Student: The target is UPF0260 protein COB77_00725, from Gammaproteobacteria.

Target sequence: MSEDKFWESKTLQQMSHHEWESLCDGCGLCCLVKIEDEDTGEIFNTTVSCRQLDTQSCRCRDYKNRLADVPMCIQITLDNLPQLNWLPDSCAYKLLYEGEPLPSWHPLLTGNNHTVHDAGVSAKWFAQSEEYIHPEQLVEFIVFPEK

Starting binder: QLSEEERRLEELARQVAYNILMREEAFEMSEEERKAFLYSLPGFREVSDEEMKRILRKAIELLESGKINIEVFKRLSKEELIRVLREFLEAL

Predicted starting complex, target first:
């Protein structure tokens, strides 16, 4: 197919829906529950995942309905991408928006959707479903970046 | 190729290493707290102390050989995480 490296030959605007969706590496990190500081507006990730994330596969159980069923879920679009500061630095959408290459472990480069997990860039290894966490305990699971 | 037993050991080792890496309090736990933390992890409640030591040693091995990558999370160096894992090992 002539589309082997569309992420290098096309702008994000030029990508089809299928090409856009294929940029996701499947890390599951964007499906982590987030907590907003009421005073500062700062958003923190937790080690707790959306109830729809299958922590064994790191795939959404009902991707088609996620925006209707999950209040915190967001569709990543070219318009909102610059405001999604909480996306991991390894996220392909973030990297390509900033003009950076895909990581060598990205499934588009390796042909293998497990390589993101082998690289350690994955909720698979630590995420616990919110189904089993009392909401008032979420603060105990906050991940603070080291900066 | 890894046997089924070795593959499971590596998966458990990754789970322990990343759970310790991602939890801020793990860096400053007492010995008693370290043991309690390990057995609080999902799927680890019934792991024997001997098996937990094997898992922790495997996690250190995977870090030393470069099979676990932690740089993307920007929390600890490899050397720091190995030191913390050894402290968890000593708590058993």
């Amino acid at each position: 197919m002539s589309e082997d490296k569309f992420w290098e030959s096309k702008t994000l605007q030029q990508m089809s829906h299928h090409e856009w969706e294929s940029l996701c590496d499947g890390c599951g990190l964007c499906c982590l529950v987030k907590i907003e500081d009421e005073d500062t507006g700062e958003i923190f990730n937790t080690t707790v995942s959306c109830r729809q994330l299958d922590t064994q596969s790191c795939r959404c159980r009902d991707y088609k309905n996620r925006l209707a069923d999950v209040p915190m879920c967001i569709q990543i679009t070219l318009d909102n991408l610059p405001q999604l500061n909480w996306l991991p630095d390894s996220c392909a959408y973030k990297l390509l928006y900033e003009g950076e290459p895909l990581p060598s472990w990205h499934p588009l480069l390796t042909g293998n959707n497990h390589t993101v997990h082998d690289a350690g860039v994955s909720a698979k290894w630590f995420a616990q479903s919110e189904e089993y966490i009392h909401p008032e305990q979420l603060v105990e699971f906050i991940v603070f970046p080291e900066k | 190729q890894l046997s089924e037993e070795e593959r499971r050991l590596e998966e458990l080792a990754r789970q322990v290493a990343y759970n310790i890496l991602m939890r801020e309090e793990a860096f400053e736990m007492s010995e008693e707290e370290r043991k309690a933390f390990l057995y609080s992890l999902p799927g680890f409640r019934e792991v024997s102390d001997e098996e937990m030591k094997r898992i922790l040693r495997k996690a250190i091995e995977l870090l030393e050989s470069g099979k676990i990558n932690i740089e993307v999370f920007k929390r600890l160096s490899k050397e720091e995480l190995i030191r913390v894992l050894r402290e968890f090992l000593e708590a058993l």

Tutor: All structures and effects here come from computation, not from experiment.

Student: What does F27Y+N69H do to the binder?

Tutor: The modelled interaction gets much weaker. Both are loop positions: Phe27 has no steady target contact, and Asn69 only grazes target Ala119 and Gly120. The mutant has no reliable placement, and those sparse contacts don't explain why.

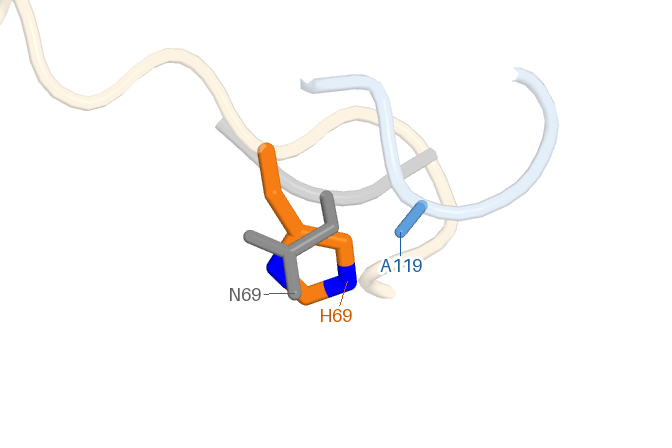
N69H near target Ala119, with the old side chain gray, the new one orange and target residues blue. Throughout, dashed lines are the polar contacts of just the one model drawn; the discussion ignores those that don't recur across predictions.

Student: And E11K+Q15N+P42D+F73I?

Tutor: It is predicted to diminish binding sharply. In the template, still the starting binder, Glu11 and Gln15 lie against target Trp125, Pro42 against Gln128, and Phe73 against Leu29, Gly120 and Phe126. Isoleucine may fill the ring's space poorly, but the mutant's position is uncertain.

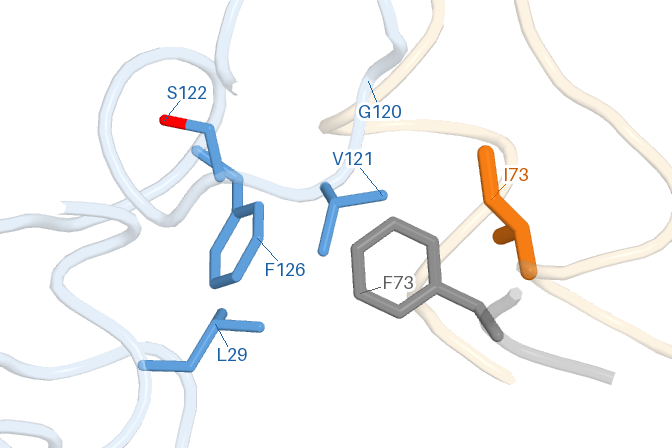
F73I overlaid on the template pose, among target Leu29, Gly120 and Phe126.

Student: What about E11W+F73V?

Tutor: Predicted binding is again far weaker, with no dependable pose. A bulky ring replaces the acid beside target Trp125, while binder position 73 loses its ring. Either could be responsible.

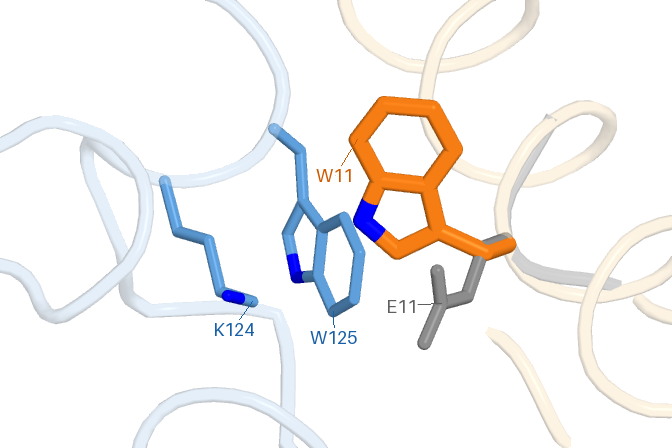
E11W overlaid on the template pose, beside target Lys124 and Trp125.

Student: How does Q15K+G43E fare?

Tutor: The modelled interaction gets stronger, and this becomes the template. Lys15, in the binder's first helix, rests on target Trp125 as glutamine did, and loop residue Glu43 newly brushes target Gln56. Binder Glu11 leaves Trp125, and binder Lys74 trades a salt bridge with target Asp89 for packing against Glu146. Lysine's long, positively charged side chain may suit the tryptophan ring, though neither mutation is tested alone.

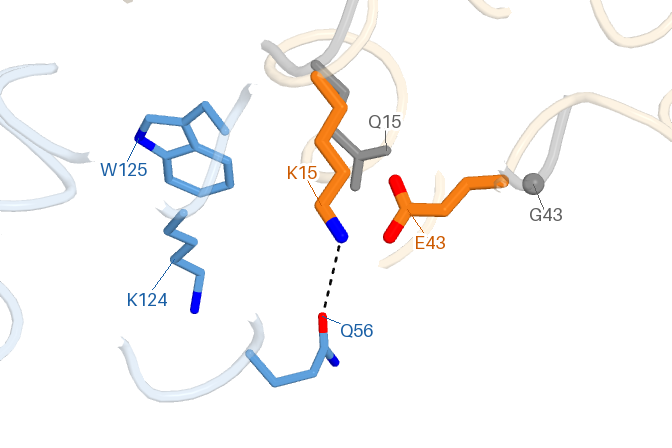
Q15K+G43E with target Gln56, Lys124 and Trp125.

Student: What comes of K15R+Y18K+E24K+K67E?

Tutor: A large drop in expected binding. The template's Lys15 and Tyr18 both meet target Trp125, Glu24 lies on target Phe144, and Lys67 skims target Asp118. Losing the tyrosine ring or reversing charges could hurt, but no trustworthy pose distinguishes these explanations.

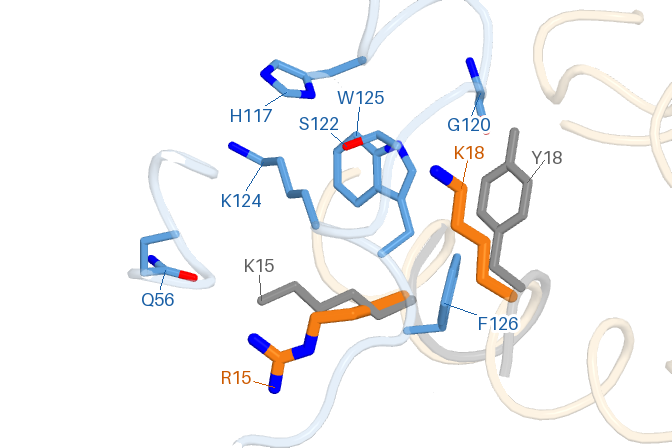
K15R+Y18K overlaid on the template pose, near target Gly120, Trp125 and Phe126.

Student: And Y18S+N19I+R23H+E24Y?

Tutor: Predicted binding is about unchanged, so the template stays. The binder shifts, with Ser18 against target Trp125 and Phe126. Ile19 still meets Phe126 but cannot make asparagine's hydrogen bond to the Trp125 backbone. Binder His23 has no steady contact, and position 24 leaves target Phe144. A new hydrogen bond from binder Arg14 to the target's Asp118 backbone may compensate.

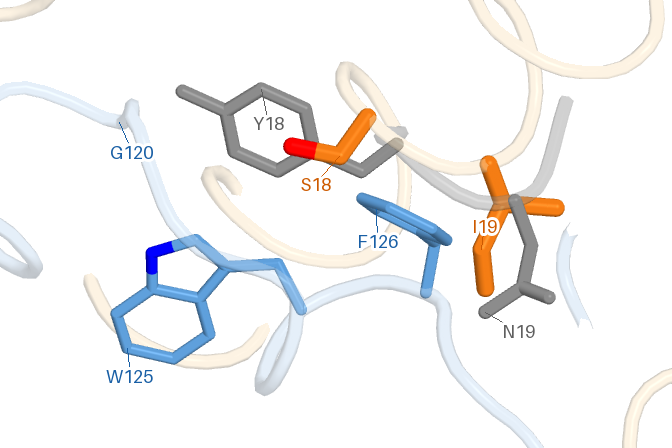
Y18S+N19I with target Gly120, Trp125 and Phe126.

Student: What happens with E43T+N69Q?

Tutor: The modelled interaction weakens greatly. Thr43 loses the light touch on target Gln56. The longer Gln69 reaches target Ala119, but binder Val72 comes off target Val121, a hydrophobic contact that may matter more.

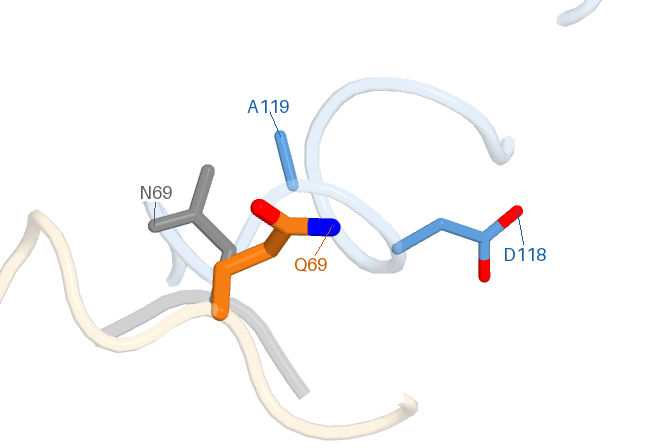
N69Q beside target Asp118 and Ala119.

Student: And with R14M+V72I?

Tutor: This is predicted to diminish binding. Met14 keeps arginine's contact with target Trp125, but Ile72 loses target Val121, and binder Arg75 loses its hydrogen bond to the target's Phe144 backbone. That suggests a disturbed binder loop.

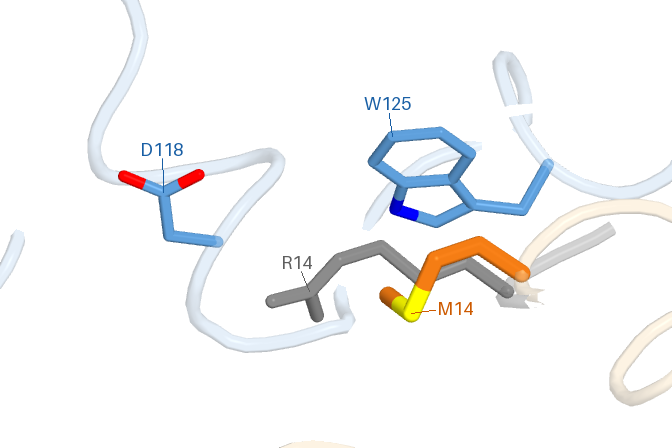
R14M beside target Asp118 and Trp125.

Student: How about R23H+E24L+P42S+F73L?

Tutor: The computed interaction gets weaker. His23 and the Ser42 backbone gain hydrogen bonds to target Thr47 and Gln128, respectively. However, Leu24 and Leu73 give up packing on target Phe144 and Phe126, and binder Asn19 loses its bond to target Trp125. The new bonds apparently don't cover the losses.

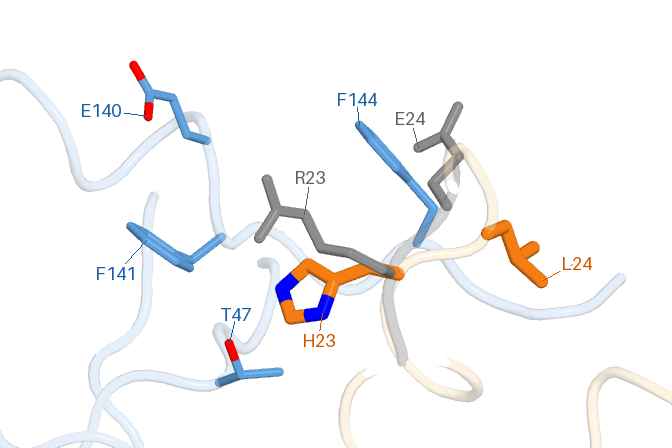
R23H+E24L with target Thr47, Glu140, Phe141 and Phe144.

Student: What does M22Q+F73V do?

Tutor: Expected binding falls steeply, and the mutant cannot be placed with confidence. The template's Met22 touches target Phe126 and Val143, and its Phe73 also meets Phe126. Polar glutamine and small valine probably cover this hydrophobic patch poorly.

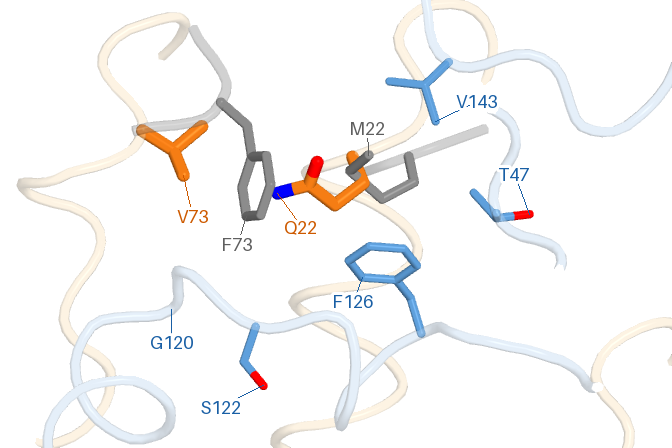
M22Q+F73V near target Thr47, Phe126 and Val143.

Student: And N69Y+K74N?

Tutor: The modelled interaction is much weaker. Tyr69 reaches target Leu29 and Val121, while Asn74 drops lysine's contact with target Glu146. The binder moves, its Val72 losing Val121 and its Asn19 losing target Trp125 and Phe126. The new ring may compete with Val72 for space.

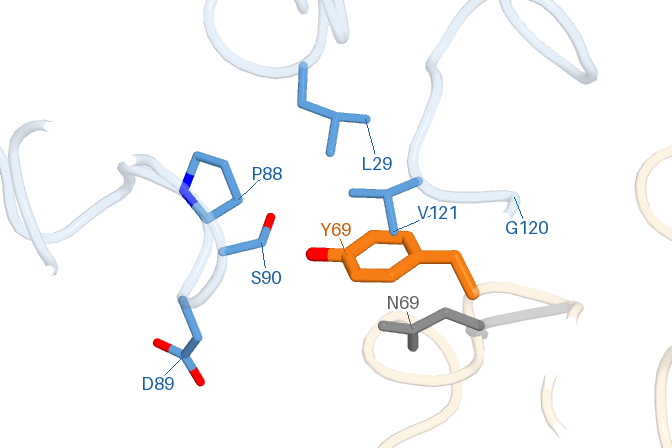
N69Y near target Leu29 and Val121, with the old binder overlaid on the new pose.

Student: What about N69W+R75V?

Tutor: It too is predicted to diminish binding greatly. In a shifted pose, Trp69 covers target Leu29, Pro88 and Val121, and binder Val72 again loses its partner. Val75 touches target Glu146, but its side chain cannot replace arginine's hydrogen bond to target Phe144.

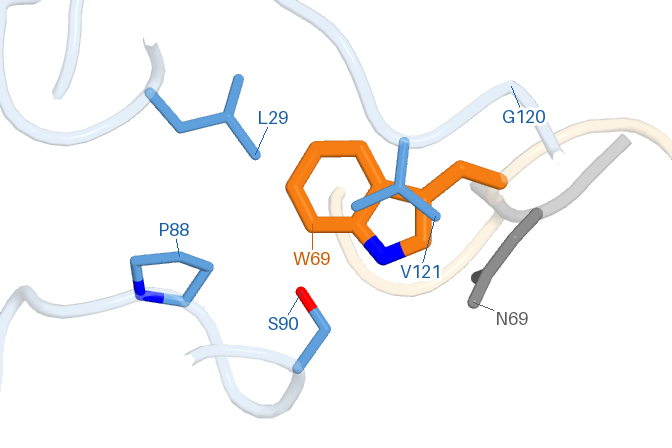
N69W near target Leu29, Pro88 and Val121, with the old binder overlaid on the new pose.

Student: And K15H+K67E?

Tutor: Computed binding is far weaker, with no convincing pose. Histidine is shorter than lysine and mostly neutral, so it may suit target Trp125 less well, while Glu67 could repel target Asp118. Both mutants containing K67E fare badly, but neither isolates it.

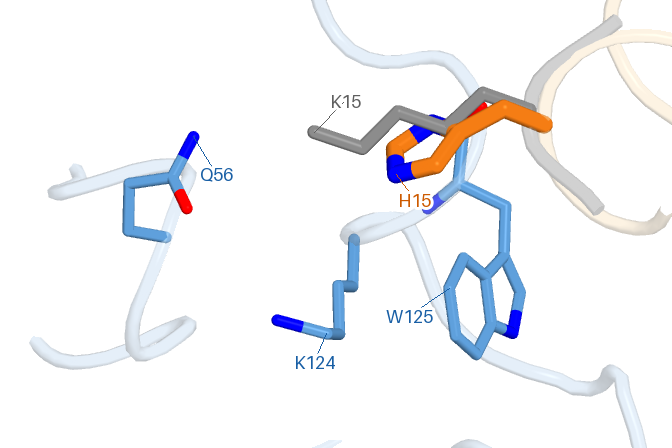
K15H with target Gln56, Lys124 and Trp125.

Student: How does E43P+N69F+V72A+F73P turn out?

Tutor: The modelled interaction weakens drastically, leaving the binder's placement unclear. The side chains that met target Val121 and Phe126 shrink at binder positions 72 and 73, and two prolines may also restrict the loops' shapes.

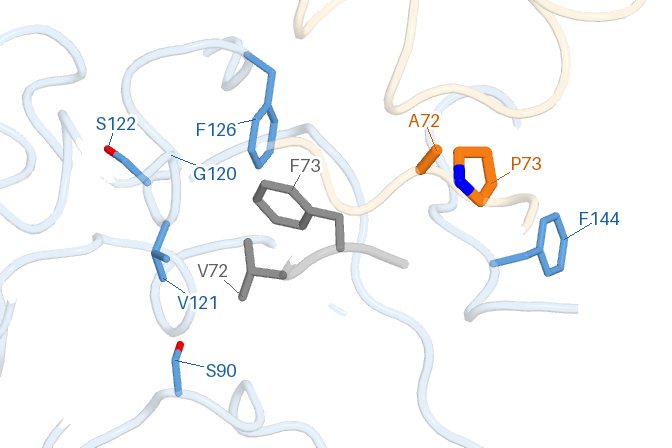
V72A+F73P overlaid on the template pose, near target Val121 and Phe126.

Student: What about R23H+N69F?

Tutor: Predicted binding drops a long way. His23 loses arginine's faint contacts with target Glu140 and Phe141. Phe69 settles on target Gly120 and Val121, but the binder shifts, and its Val72 and Asn19 lose their partners. This echoes the Tyr69 mutant.

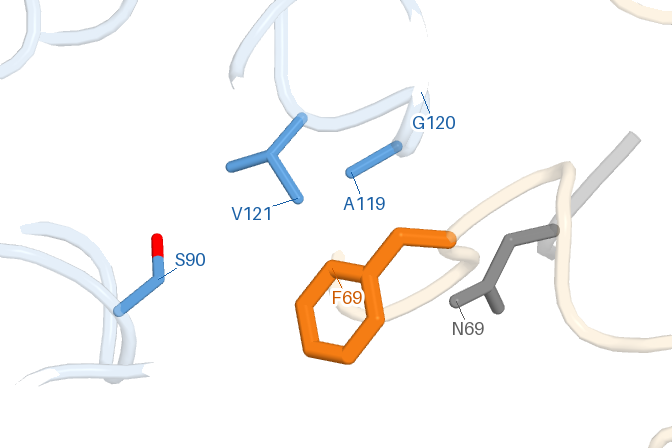
N69F among target Ser90, Ala119, Gly120 and Val121.

Student: And Q1H+E24R+E46D+V72F?

Tutor: This is predicted to boost binding, and it becomes the template. Where valine met only target Val121, Phe72 also reaches Leu29 and Ser90, and binder Phe73 regains Leu29. Arg24 keeps the contact with target Phe144, while His1 and Asp46 make no steady contact. Fuller packing by the new ring is the likeliest explanation, though the four mutations come together.

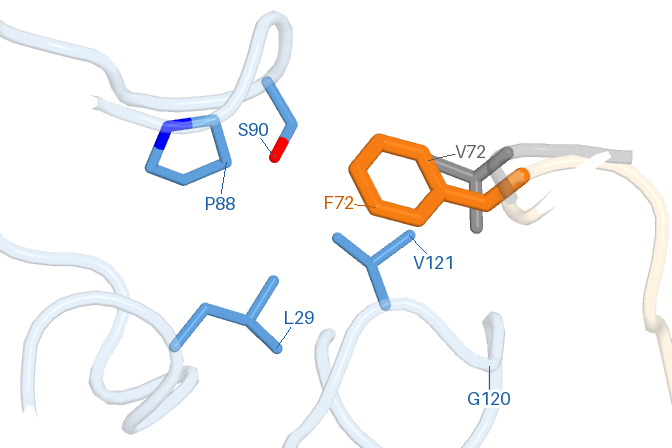
V72F among target Leu29, Pro88, Ser90 and Val121.

Student: What does L41F+R75M do?

Tutor: The modelled interaction gets much weaker. Phe41 loses leucine's slight contact with target Gln128, and Met75 lies on target Pro145 instead of bonding to the Phe144 backbone. The pose changes, and binder Asn19 leaves target Trp125 and Phe126. Arginine's hydrogen bond may help hold the binder in register.

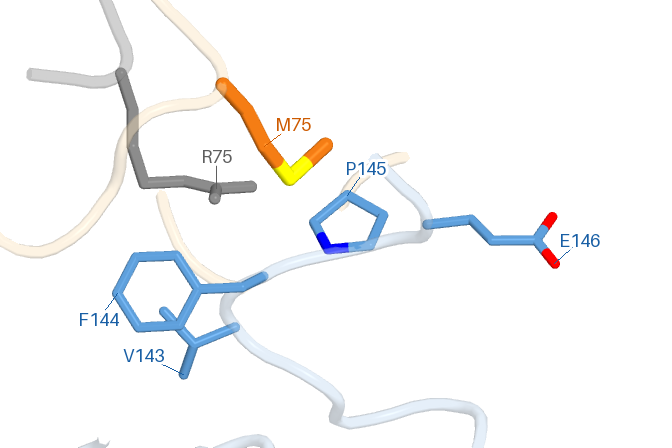
R75M beside target Val143, Phe144, Pro145 and Glu146.

Student: And K15S+R24A+P42G+F73L?

Tutor: Expected binding diminishes markedly. Ser15 hardly reaches target Trp125, Gly42 loses target Gln128, and Leu73 moves from target Leu29 and Phe126 to Phe144. As the binder shifts, its Phe72 leaves target Ser90 and Val121. A new backbone hydrogen bond between Ala24 and target Ile142 seems too little to offset the lost packing.

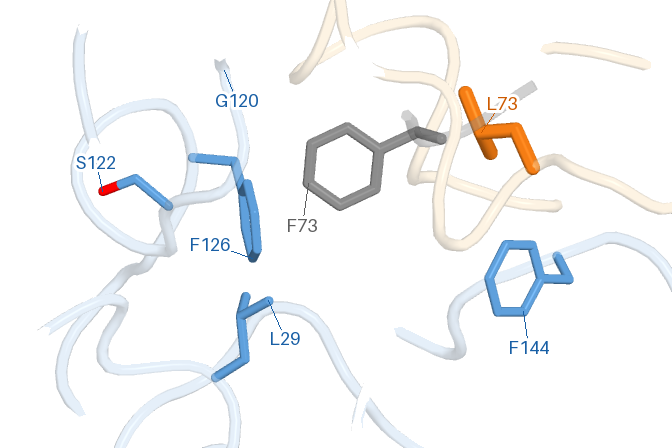
F73L with target Leu29, Phe126 and Phe144.

Student: How about E43L+F72M?

Tutor: The computed interaction is far weaker. Leu43 loses touch with target Gln56, and Met72 merely grazes target Gly120. The binder moves, and its Phe73 loses target Leu29 and Phe126. A flexible chain may not support this loop as a broad ring does.

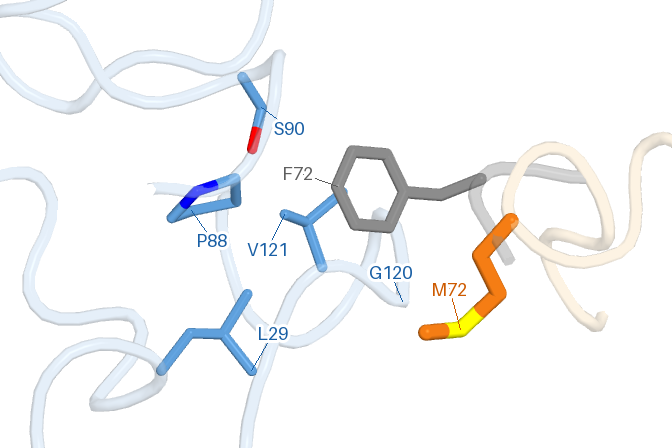
F72M among target Leu29, Ser90, Gly120 and Val121.

Student: Which design is best overall?

Tutor: The one carrying Q15K+G43E and Q1H+E24R+E46D+V72F. Its modelled interaction is much stronger than the starting binder's, and its interface is confidently predicted.

Final binder: HLSEEERRLEELARKVAYNILMRREAFEMSEEERKAFLYSLPEFRDVSDEEMKRILRKAIELLESGKINIEFFKRLSKEELIRVLREFLEAL

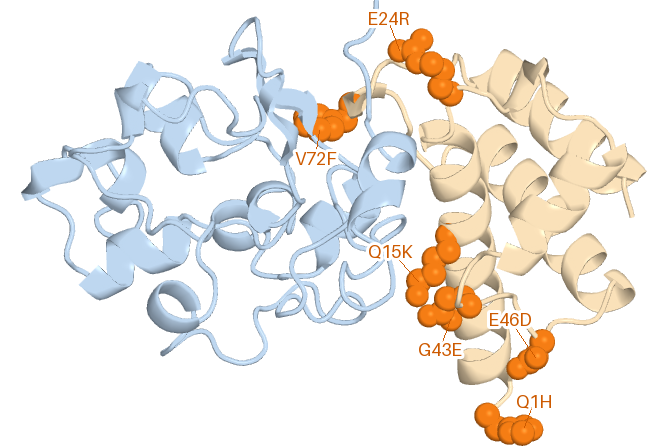
The final complex, with the target pale blue, the binder pale orange and side chains changed from the start as orange spheres.

Student: So what does this target want from a binder?

Tutor: The predictions favor covering its aromatic and hydrophobic residues with a helix and a loop. On the binder's helix, long side chains at Arg14 and Lys15 join Tyr18 against target Trp125, while hydrophobic Met22 covers target Thr47, Phe126 and Val143. In the loop, they favor rings at both 72 and 73, spanning target Leu29, Ser90, Val121 and Phe126. Binder Asn19 and Arg75 supply hydrogen bonds to the target backbone at Trp125 and Phe144, and binder Arg24 and Pro42 add packing on Phe144 and Gln128. Positions 18 and 19 show some tolerance in one combined mutant.

The predictions disfavor replacing binder Phe73 or Arg75, putting glutamate at 67, and enlarging Asn69, whose added contacts repeatedly come with a loss at position 72. Since every mutant combines mutations, these single-position preferences remain inferences.